# Designing a minibinder for a DUF2384 domain-containing protein

The target is a DUF2384 domain-containing protein from Gammaproteobacteria.

Target sequence: MTTDIWNPTQKSIQSSYVINMTFLQSIIQLMEDNDSLSVESLLTHEEQQKHRFIMQLPKEQWFAIKDSLSVDDIHLLIKFFTLAEMQFSDWTGKEKSPVIWLTKILRQKGKILEKELLLWIKENSSNKFLPYGAL

Starting binder: QSEEEEEAILFYYPDDGLDQLDDIKNDEKLLEERRERLRRIYRRLRKKRNKEIVEAFIELVERMLREVRSQ

Co-folded model of the target and the binder:
């Protein structure tokens, strides 16, 4: 076998990152058991670095998995990604935050982001694109 | 009184401004019109946090404008 060592740049690694459903399911499980506003201990530093580009994935990847996520799963992931942007280094979402796409998936399932959760997001995030509206 | 109106503008609408921006991201004229609409909303808002939210959207549109104009 004649395999060259491939060493992608950070930009190339970002563009190759795709949603891993096993990872999302593990996050959902961890969030079901998490009673605190801290998510720092839920992932090791290594896991945080491996998955950091999940915060910048295009909406199409999220919409492709919408039927694999229940409403309860989506609520847990919204909370996780809200906190993770604040607590994990390099997990910058801004206008690309998964919270935005997950909220749209809720709407496609006939649900809305209830006001209590919407206010919770505003209280726990400095991301000005969360929560969003018809701007 | 007007706080409820501000919250309605920002919190709960059926349309999604980010999807609309993505649709027009390559159209300089539409981006300029959207920036002006956001500036009008900015001037109507009273709460600092709400102004900061609209300002972030204005900055996003300005970034899109720079990208379109650099092509």

Every structure and binding outcome here is a prediction, with no experimental measurement behind it.

## A8E + N50K

A8E + N50K greatly improves predicted binding over the starting design and becomes the current lead. Binder N50 only grazes target K122, whereas K50 rests against target A134; position 8 makes no lasting contact with either side chain. The binder also repositions: its I53 leaves target K128, its P14 meets target F129 and P131, and its D15 reaches target K104. This new seating may explain the gain, though neither substitution is tested alone.

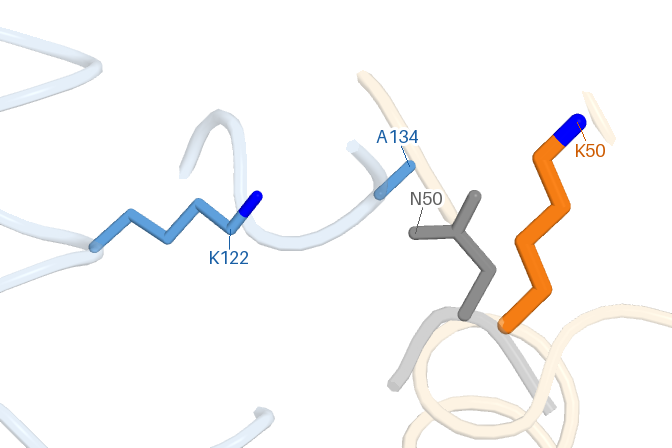
N50K near target K122 and A134, with the old side chain in gray, the new one in orange and target residues in blue. The close-ups each come from a single predicted structure, whose polar contacts are dashed; a bond that most other predictions lack is treated as absent in the text.

## L18H + K47F

With L18H + K47F, the modelled interaction gets much weaker. Binder L18 lies against target E95, I100, W101 and F129, while H18 holds none of these contacts and the binder docks differently. Position 47 stays off the interface, so a polar imidazole on this largely hydrophobic patch is the likelier cause.

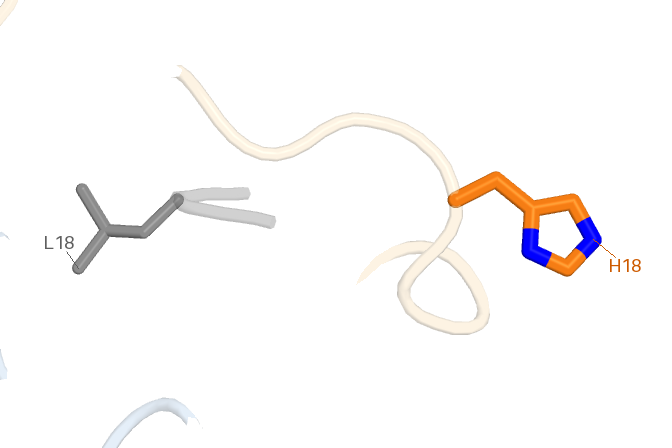
L18H, with the old binder overlaid on the new pose and no target residue near enough to draw.

## K47L + A56Y + F57D + R63K

K47L + A56Y + F57D + R63K ranks far lower, and no reliable complex emerges. In the current lead, binder A56 and F57 cover target F129, and binder R63 forms a salt bridge with target E95. A bulky tyrosine and a charged aspartate beside the F129 ring are both plausible liabilities.

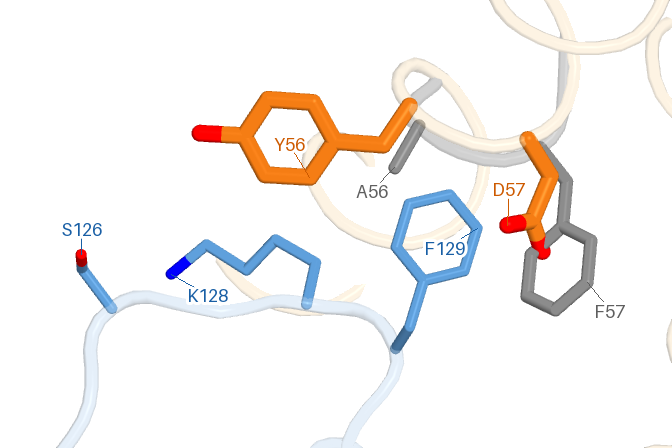
A56Y and F57D overlaid on the earlier design's pose, near target S126, K128 and F129.

## R49G + L60V

The calculation strongly disfavors R49G + L60V. Glycine gives up binder R49's contacts with target K122, G133 and A134, and may loosen the helix. The shorter V60 keeps target F129 but no longer reaches E95. As the binder moves, its L18 also loses target W101.

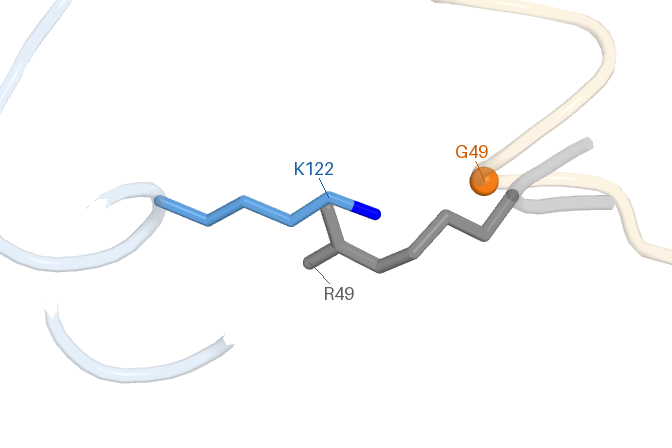
R49G near target K122, with the old binder overlaid on the new pose.

## F11M + A56G

Predicted binding is sharply reduced by F11M + A56G. Binder position 11 trades contact with target A134 for a backbone hydrogen bond to G133. G56 only brushes target K128 and F129, and binder P14 and E52 lose their contacts with F129 and K128, respectively. Alanine's methyl group may be needed both to fill this space and to steady the helix.

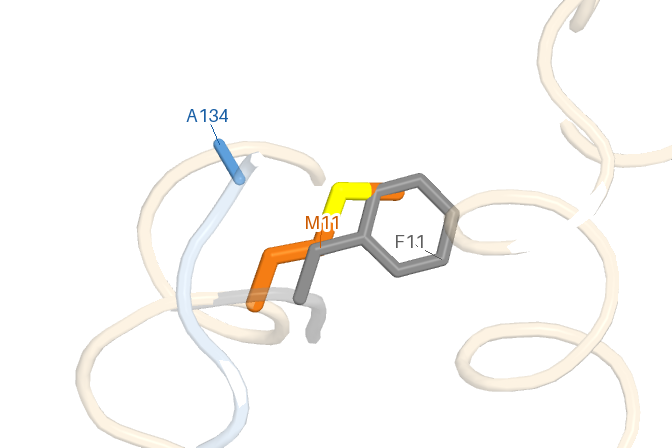
F11M beside target A134.

## P14V + L18H + E52W + A56L

P14V + L18H + E52W + A56L falls far below the current lead, with no dependable binding mode. Binder P14, L18 and A56 all touch target F129 in the lead, and tryptophan cannot replace binder E52's salt bridge to target K128. Too much changes to single out a cause.

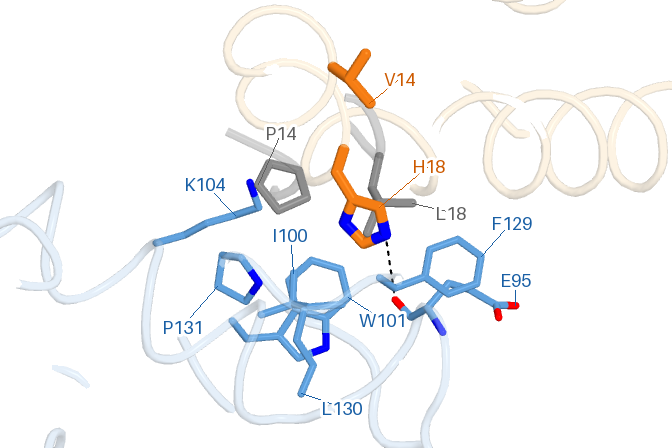
L18H and P14V among target residues including I100, W101, F129 and P131.

## F11Y + L18A

F11Y + L18A ranks lower. Binder Y11 loses target A134, and the small A18 retains target I100 and F129 but not E95 or W101. The binder resettles, gaining a salt bridge from its D22 to target K59 while its P14 leaves target F129 and P131. The added charge pair apparently does not make up for the lost nonpolar contact.

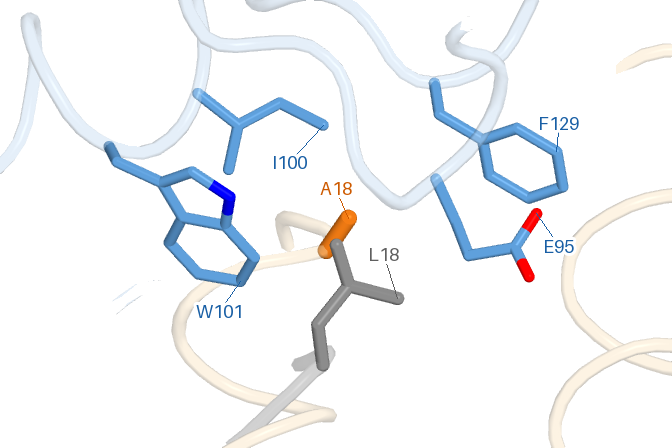
L18A facing target E95, I100, W101 and F129.

## F11I + D15N + R49Y + A56V

The modelled interaction is far weaker with F11I + D15N + R49Y + A56V, and the binder's placement is uncertain. Neutral asparagine cannot reproduce binder D15's salt bridges to target K104 and R107. Valine also adds a branched side chain where alanine fits against target K128 and F129. Either could contribute, as could the other substitutions.

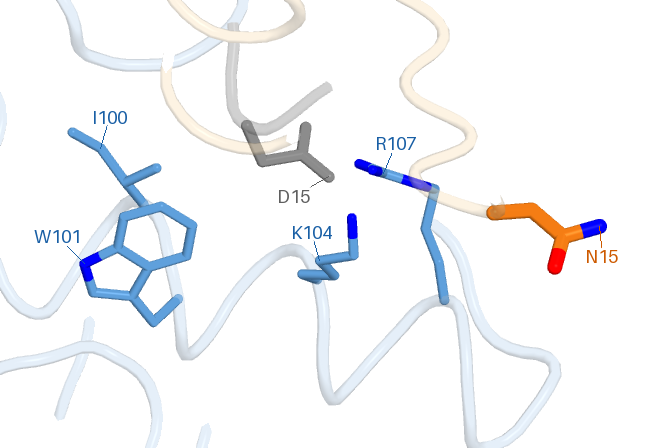
D15N overlaid on the earlier design's pose, near target I100, W101, K104 and R107.

## A56L + F57M

A56L + F57M is heavily disfavored and yields no convincing complex. Both binder positions contact target F129 in the current lead, and both remain hydrophobic. Shape therefore seems to matter: leucine may crowd position 56, while flexible methionine lacks phenylalanine's flat ring.

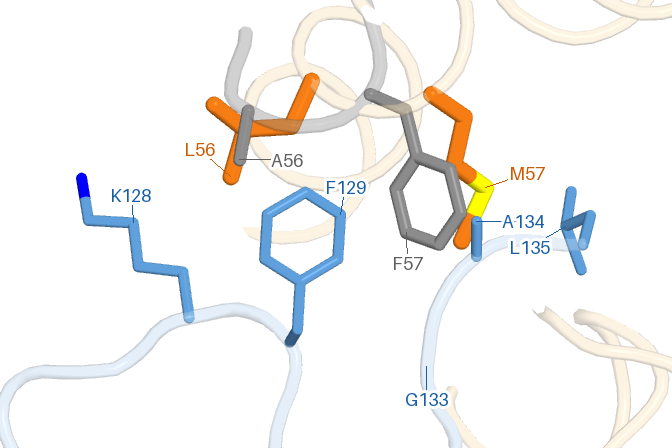
F57M and A56L near target K128, F129 and G133 to L135.

## R49K + F57L

Although chemically conservative, R49K + F57L ranks much lower and cannot be docked with confidence. Lysine preserves the binder's positive charge, which in the lead lies close to target K122 and K128. Leucine removes the aromatic partner of target F129, again suggesting that binder position 57 needs more than hydrophobicity.

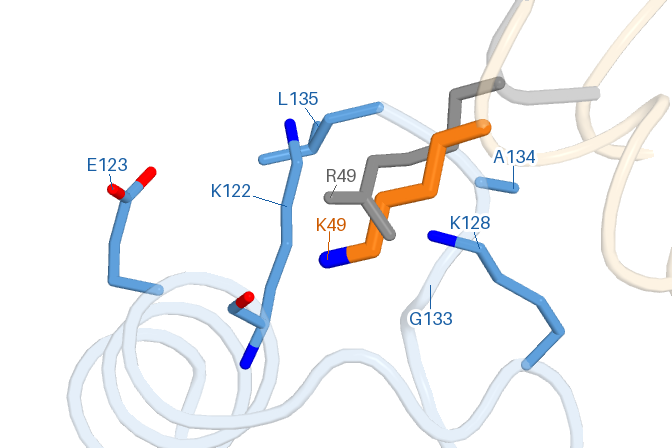
R49K overlaid on the earlier design's pose, near target residues including K122, K128 and A134.

## E52D + F57M

Predicted binding drops steeply for E52D + F57M, leaving no trustworthy pose. Aspartate keeps binder E52's charge but may be too short to reach target K128. Methionine again replaces the binder ring that meets target F129, so the two effects cannot be separated.

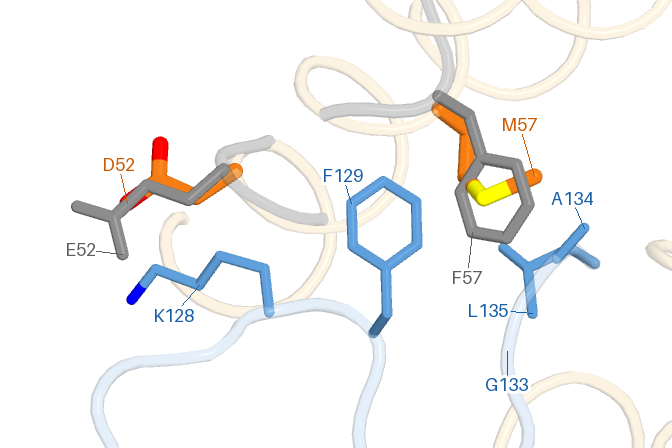
F57M and E52D near target residues including K128 and F129.

## D19E + D22E

D19E + D22E improves predicted binding and becomes the current lead. Binder E19 keeps the aspartate's salt bridges to target K59 and K104, and now also lies against target K59 and W101. Position 22 has no persistent contact before or after. The extra methylene at 19, adding surface without sacrificing charge, is the more likely source of the gain.

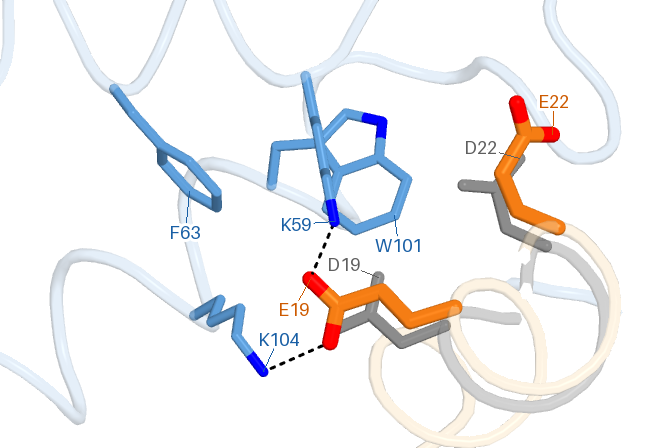
D19E and D22E near target K59, F63, W101 and K104.

## Y13H + D15T + E52L + L60I

Y13H + D15T + E52L + L60I ranks far lower, with no well-defined complex. The binder gives up the acids that pair with target K104, R107 and K128. It also alters Y13, which touches target R107, and L60, which touches target E95 and F129. Lost charge complementarity is a reasonable, if unproven, explanation.

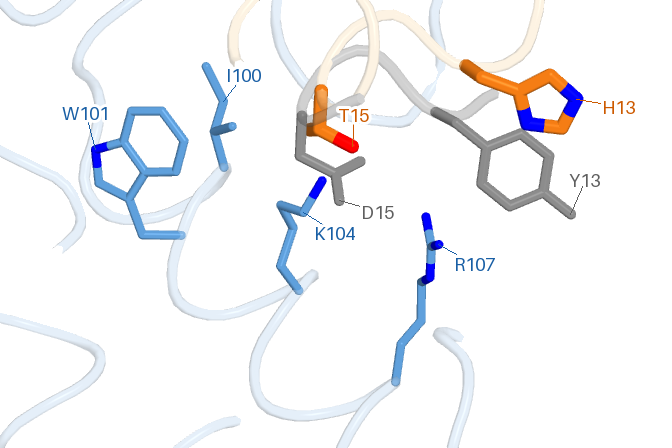
D15T and Y13H near target I100, W101, K104 and R107.

## F11L + L18I + R49S + I53V

The calculation favors F11L + L18I + R49S + I53V, which takes over as the current lead. Binder I18 reaches target W101, which L18 misses in the preceding lead, while keeping E95, I100 and F129. Serine at 49 removes a positive charge near target K122 and K128 and hydrogen-bonds to the backbone of target L135. Both changes look helpful, though neither is isolated.

Binder V53 keeps target G133, and L11 only skims G133 and A134, without F11's backbone hydrogen bond. The gain comes despite binder Y13 loosening from target R107 and binder A56 leaving target K128.

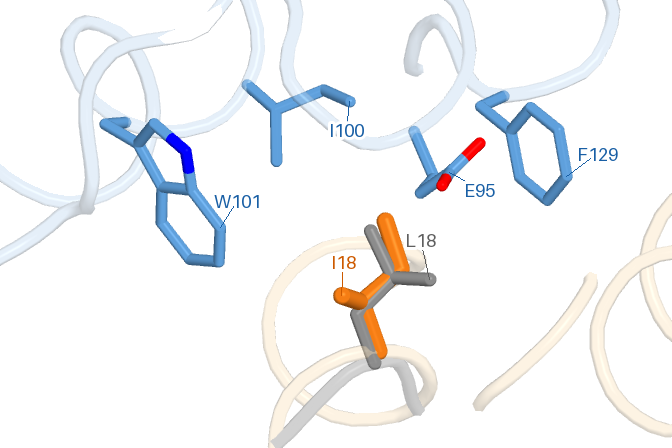
L18I against target E95, I100, W101 and F129.

## Y12G + F57Y

Y12G + F57Y makes the modelled interaction much weaker. Glycine removes binder Y12's contact with target A134, while Y57 still meets target F129. The binder moves: its D16 gains a salt bridge to target R107, but its D15 loses one to K104 and its E19 no longer lies against K59. Either the ring lost at 12 or the hydroxyl added at 57 could be responsible.

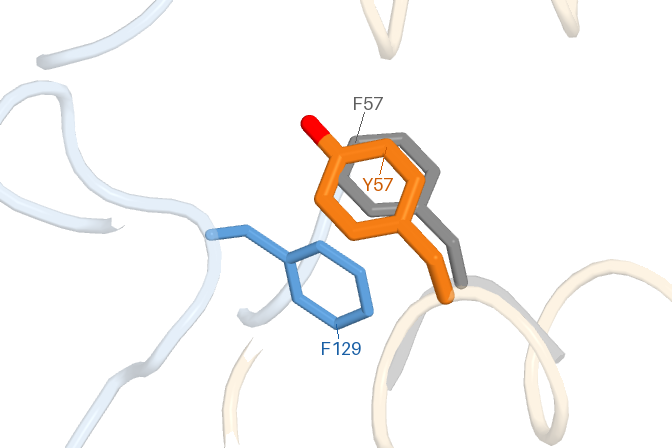
F57Y beside target F129.

## E6I + L30A

Predicted binding is essentially unchanged by E6I + L30A, and the current lead stays. Neither binder position engages the target before or after, which fits the neutral result. Elsewhere, binder Y13 gains contact with target R107 and binder I18 loses target F129.

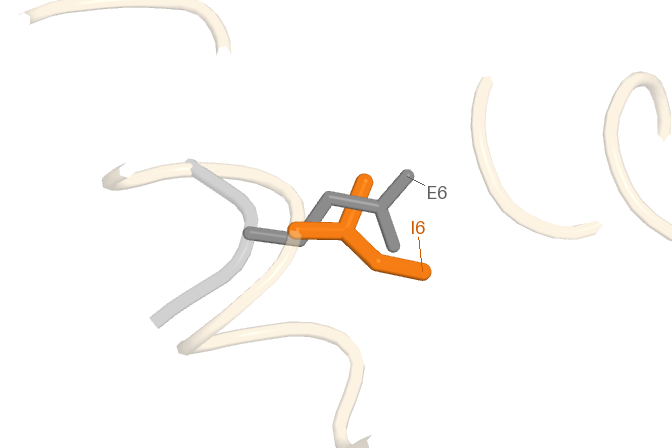
E6I, with no target residue near enough to draw.

## Y12F + D16S + E19Q + L60E

Y12F + D16S + E19Q + L60E is strongly disfavored and finds no reliable placement. Neutralizing binder D16 and E19 removes acids that pair with target K104 and, for E19, K59. Glutamate at 60 would also put a negative charge beside target E95 and the nonpolar F129. These electrostatic changes probably outweigh the hydroxyl lost at 12.

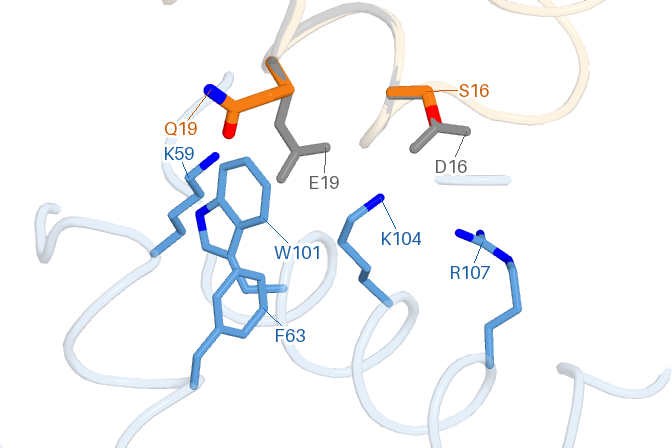
E19Q and D16S overlaid on the earlier design's pose, near target residues including K59, K104 and R107.

## I9L + I18L

I9L + I18L reduces predicted binding. Binder position 9 stays clear of the target, while restoring leucine at 18 keeps target E95, I100 and F129 but loses W101. This supports isoleucine as the better fit in the current lead, although an indirect effect from position 9 remains possible.

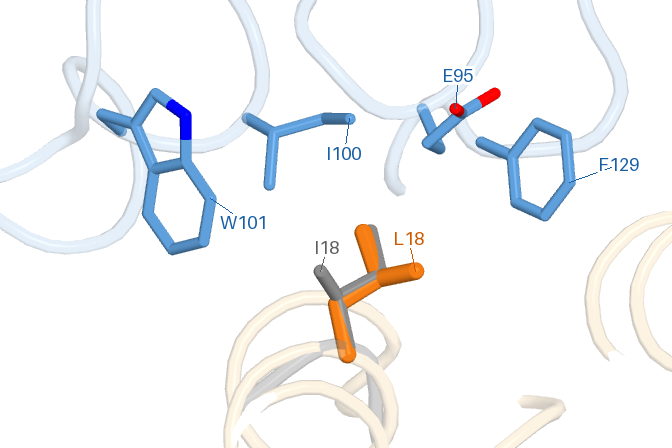
I18L facing target E95, I100, W101 and F129.

## Y13M + E52Q + F57Y + R63L

Y13M + E52Q + F57Y + R63L ranks far lower, without a credible docked structure. The substitutions remove the charges behind binder E52's salt bridge to target K128 and binder R63's to target E95, and add a hydroxyl near target F129. Binder Y13 has only a glancing contact with target R107, so it is a less likely cause.

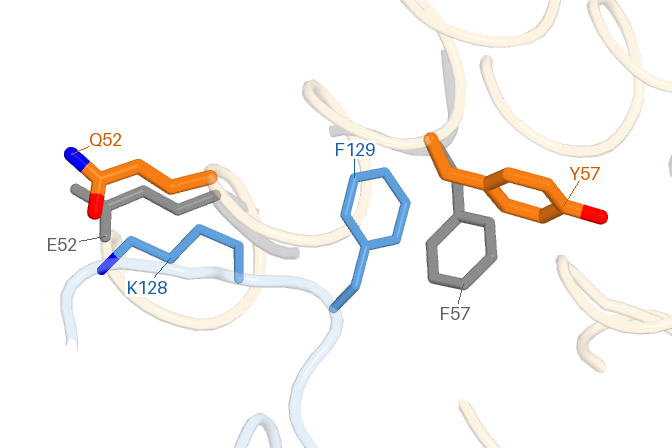
F57Y and E52Q overlaid on the earlier design's pose, near target K128 and F129.

## The final design

The best design overall carries A8E + N50K, D19E + D22E and F11L + L18I + R49S + I53V. It ranks far above the start, and its interface is predicted with confidence.

Final binder: QSEEEEEEILLYYPDDGIEQLEDIKNDEKLLEERRERLRRIYRRLRKKSKKEVVEAFIELVERMLREVRSQ

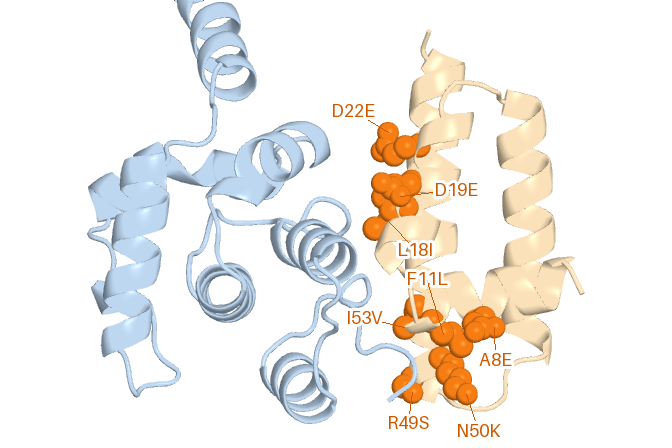
The final complex, with the target in pale blue, the binder in pale orange and side chains that differ from the start as orange spheres.

## What this target wants from a binder

The predictions favor a closely fitted nonpolar surface around target F129, supplied by binder P14, I18, A56, F57 and L60. Position 18 does best with a branched hydrophobic side chain that also reaches target I100 and W101. Position 56 appears to need alanine's small size, 57 phenylalanine's ring and 60 leucine's reach. Every candidate that alters 56, 57 or 60 ranks far lower, though always with other substitutions present.

Around that core, the calculation favors complementary charges: binder D15, D16 and E19 facing the target's K59, K104 and R107 cluster, binder E52 facing target K128, and binder R63 facing target E95. Along target G133 to L135, the favored arrangement has nonpolar contact from binder Y12 and V53 and a small hydrogen-bonding serine at 49 in place of arginine.

The predictions argue against neutralizing the salt-bridging residues, placing charged or polar groups against F129, crowding position 56, and putting glycine at helical contact positions. Binder positions 6 and 30 appear tolerant, but their substitutions offer no predicted gain.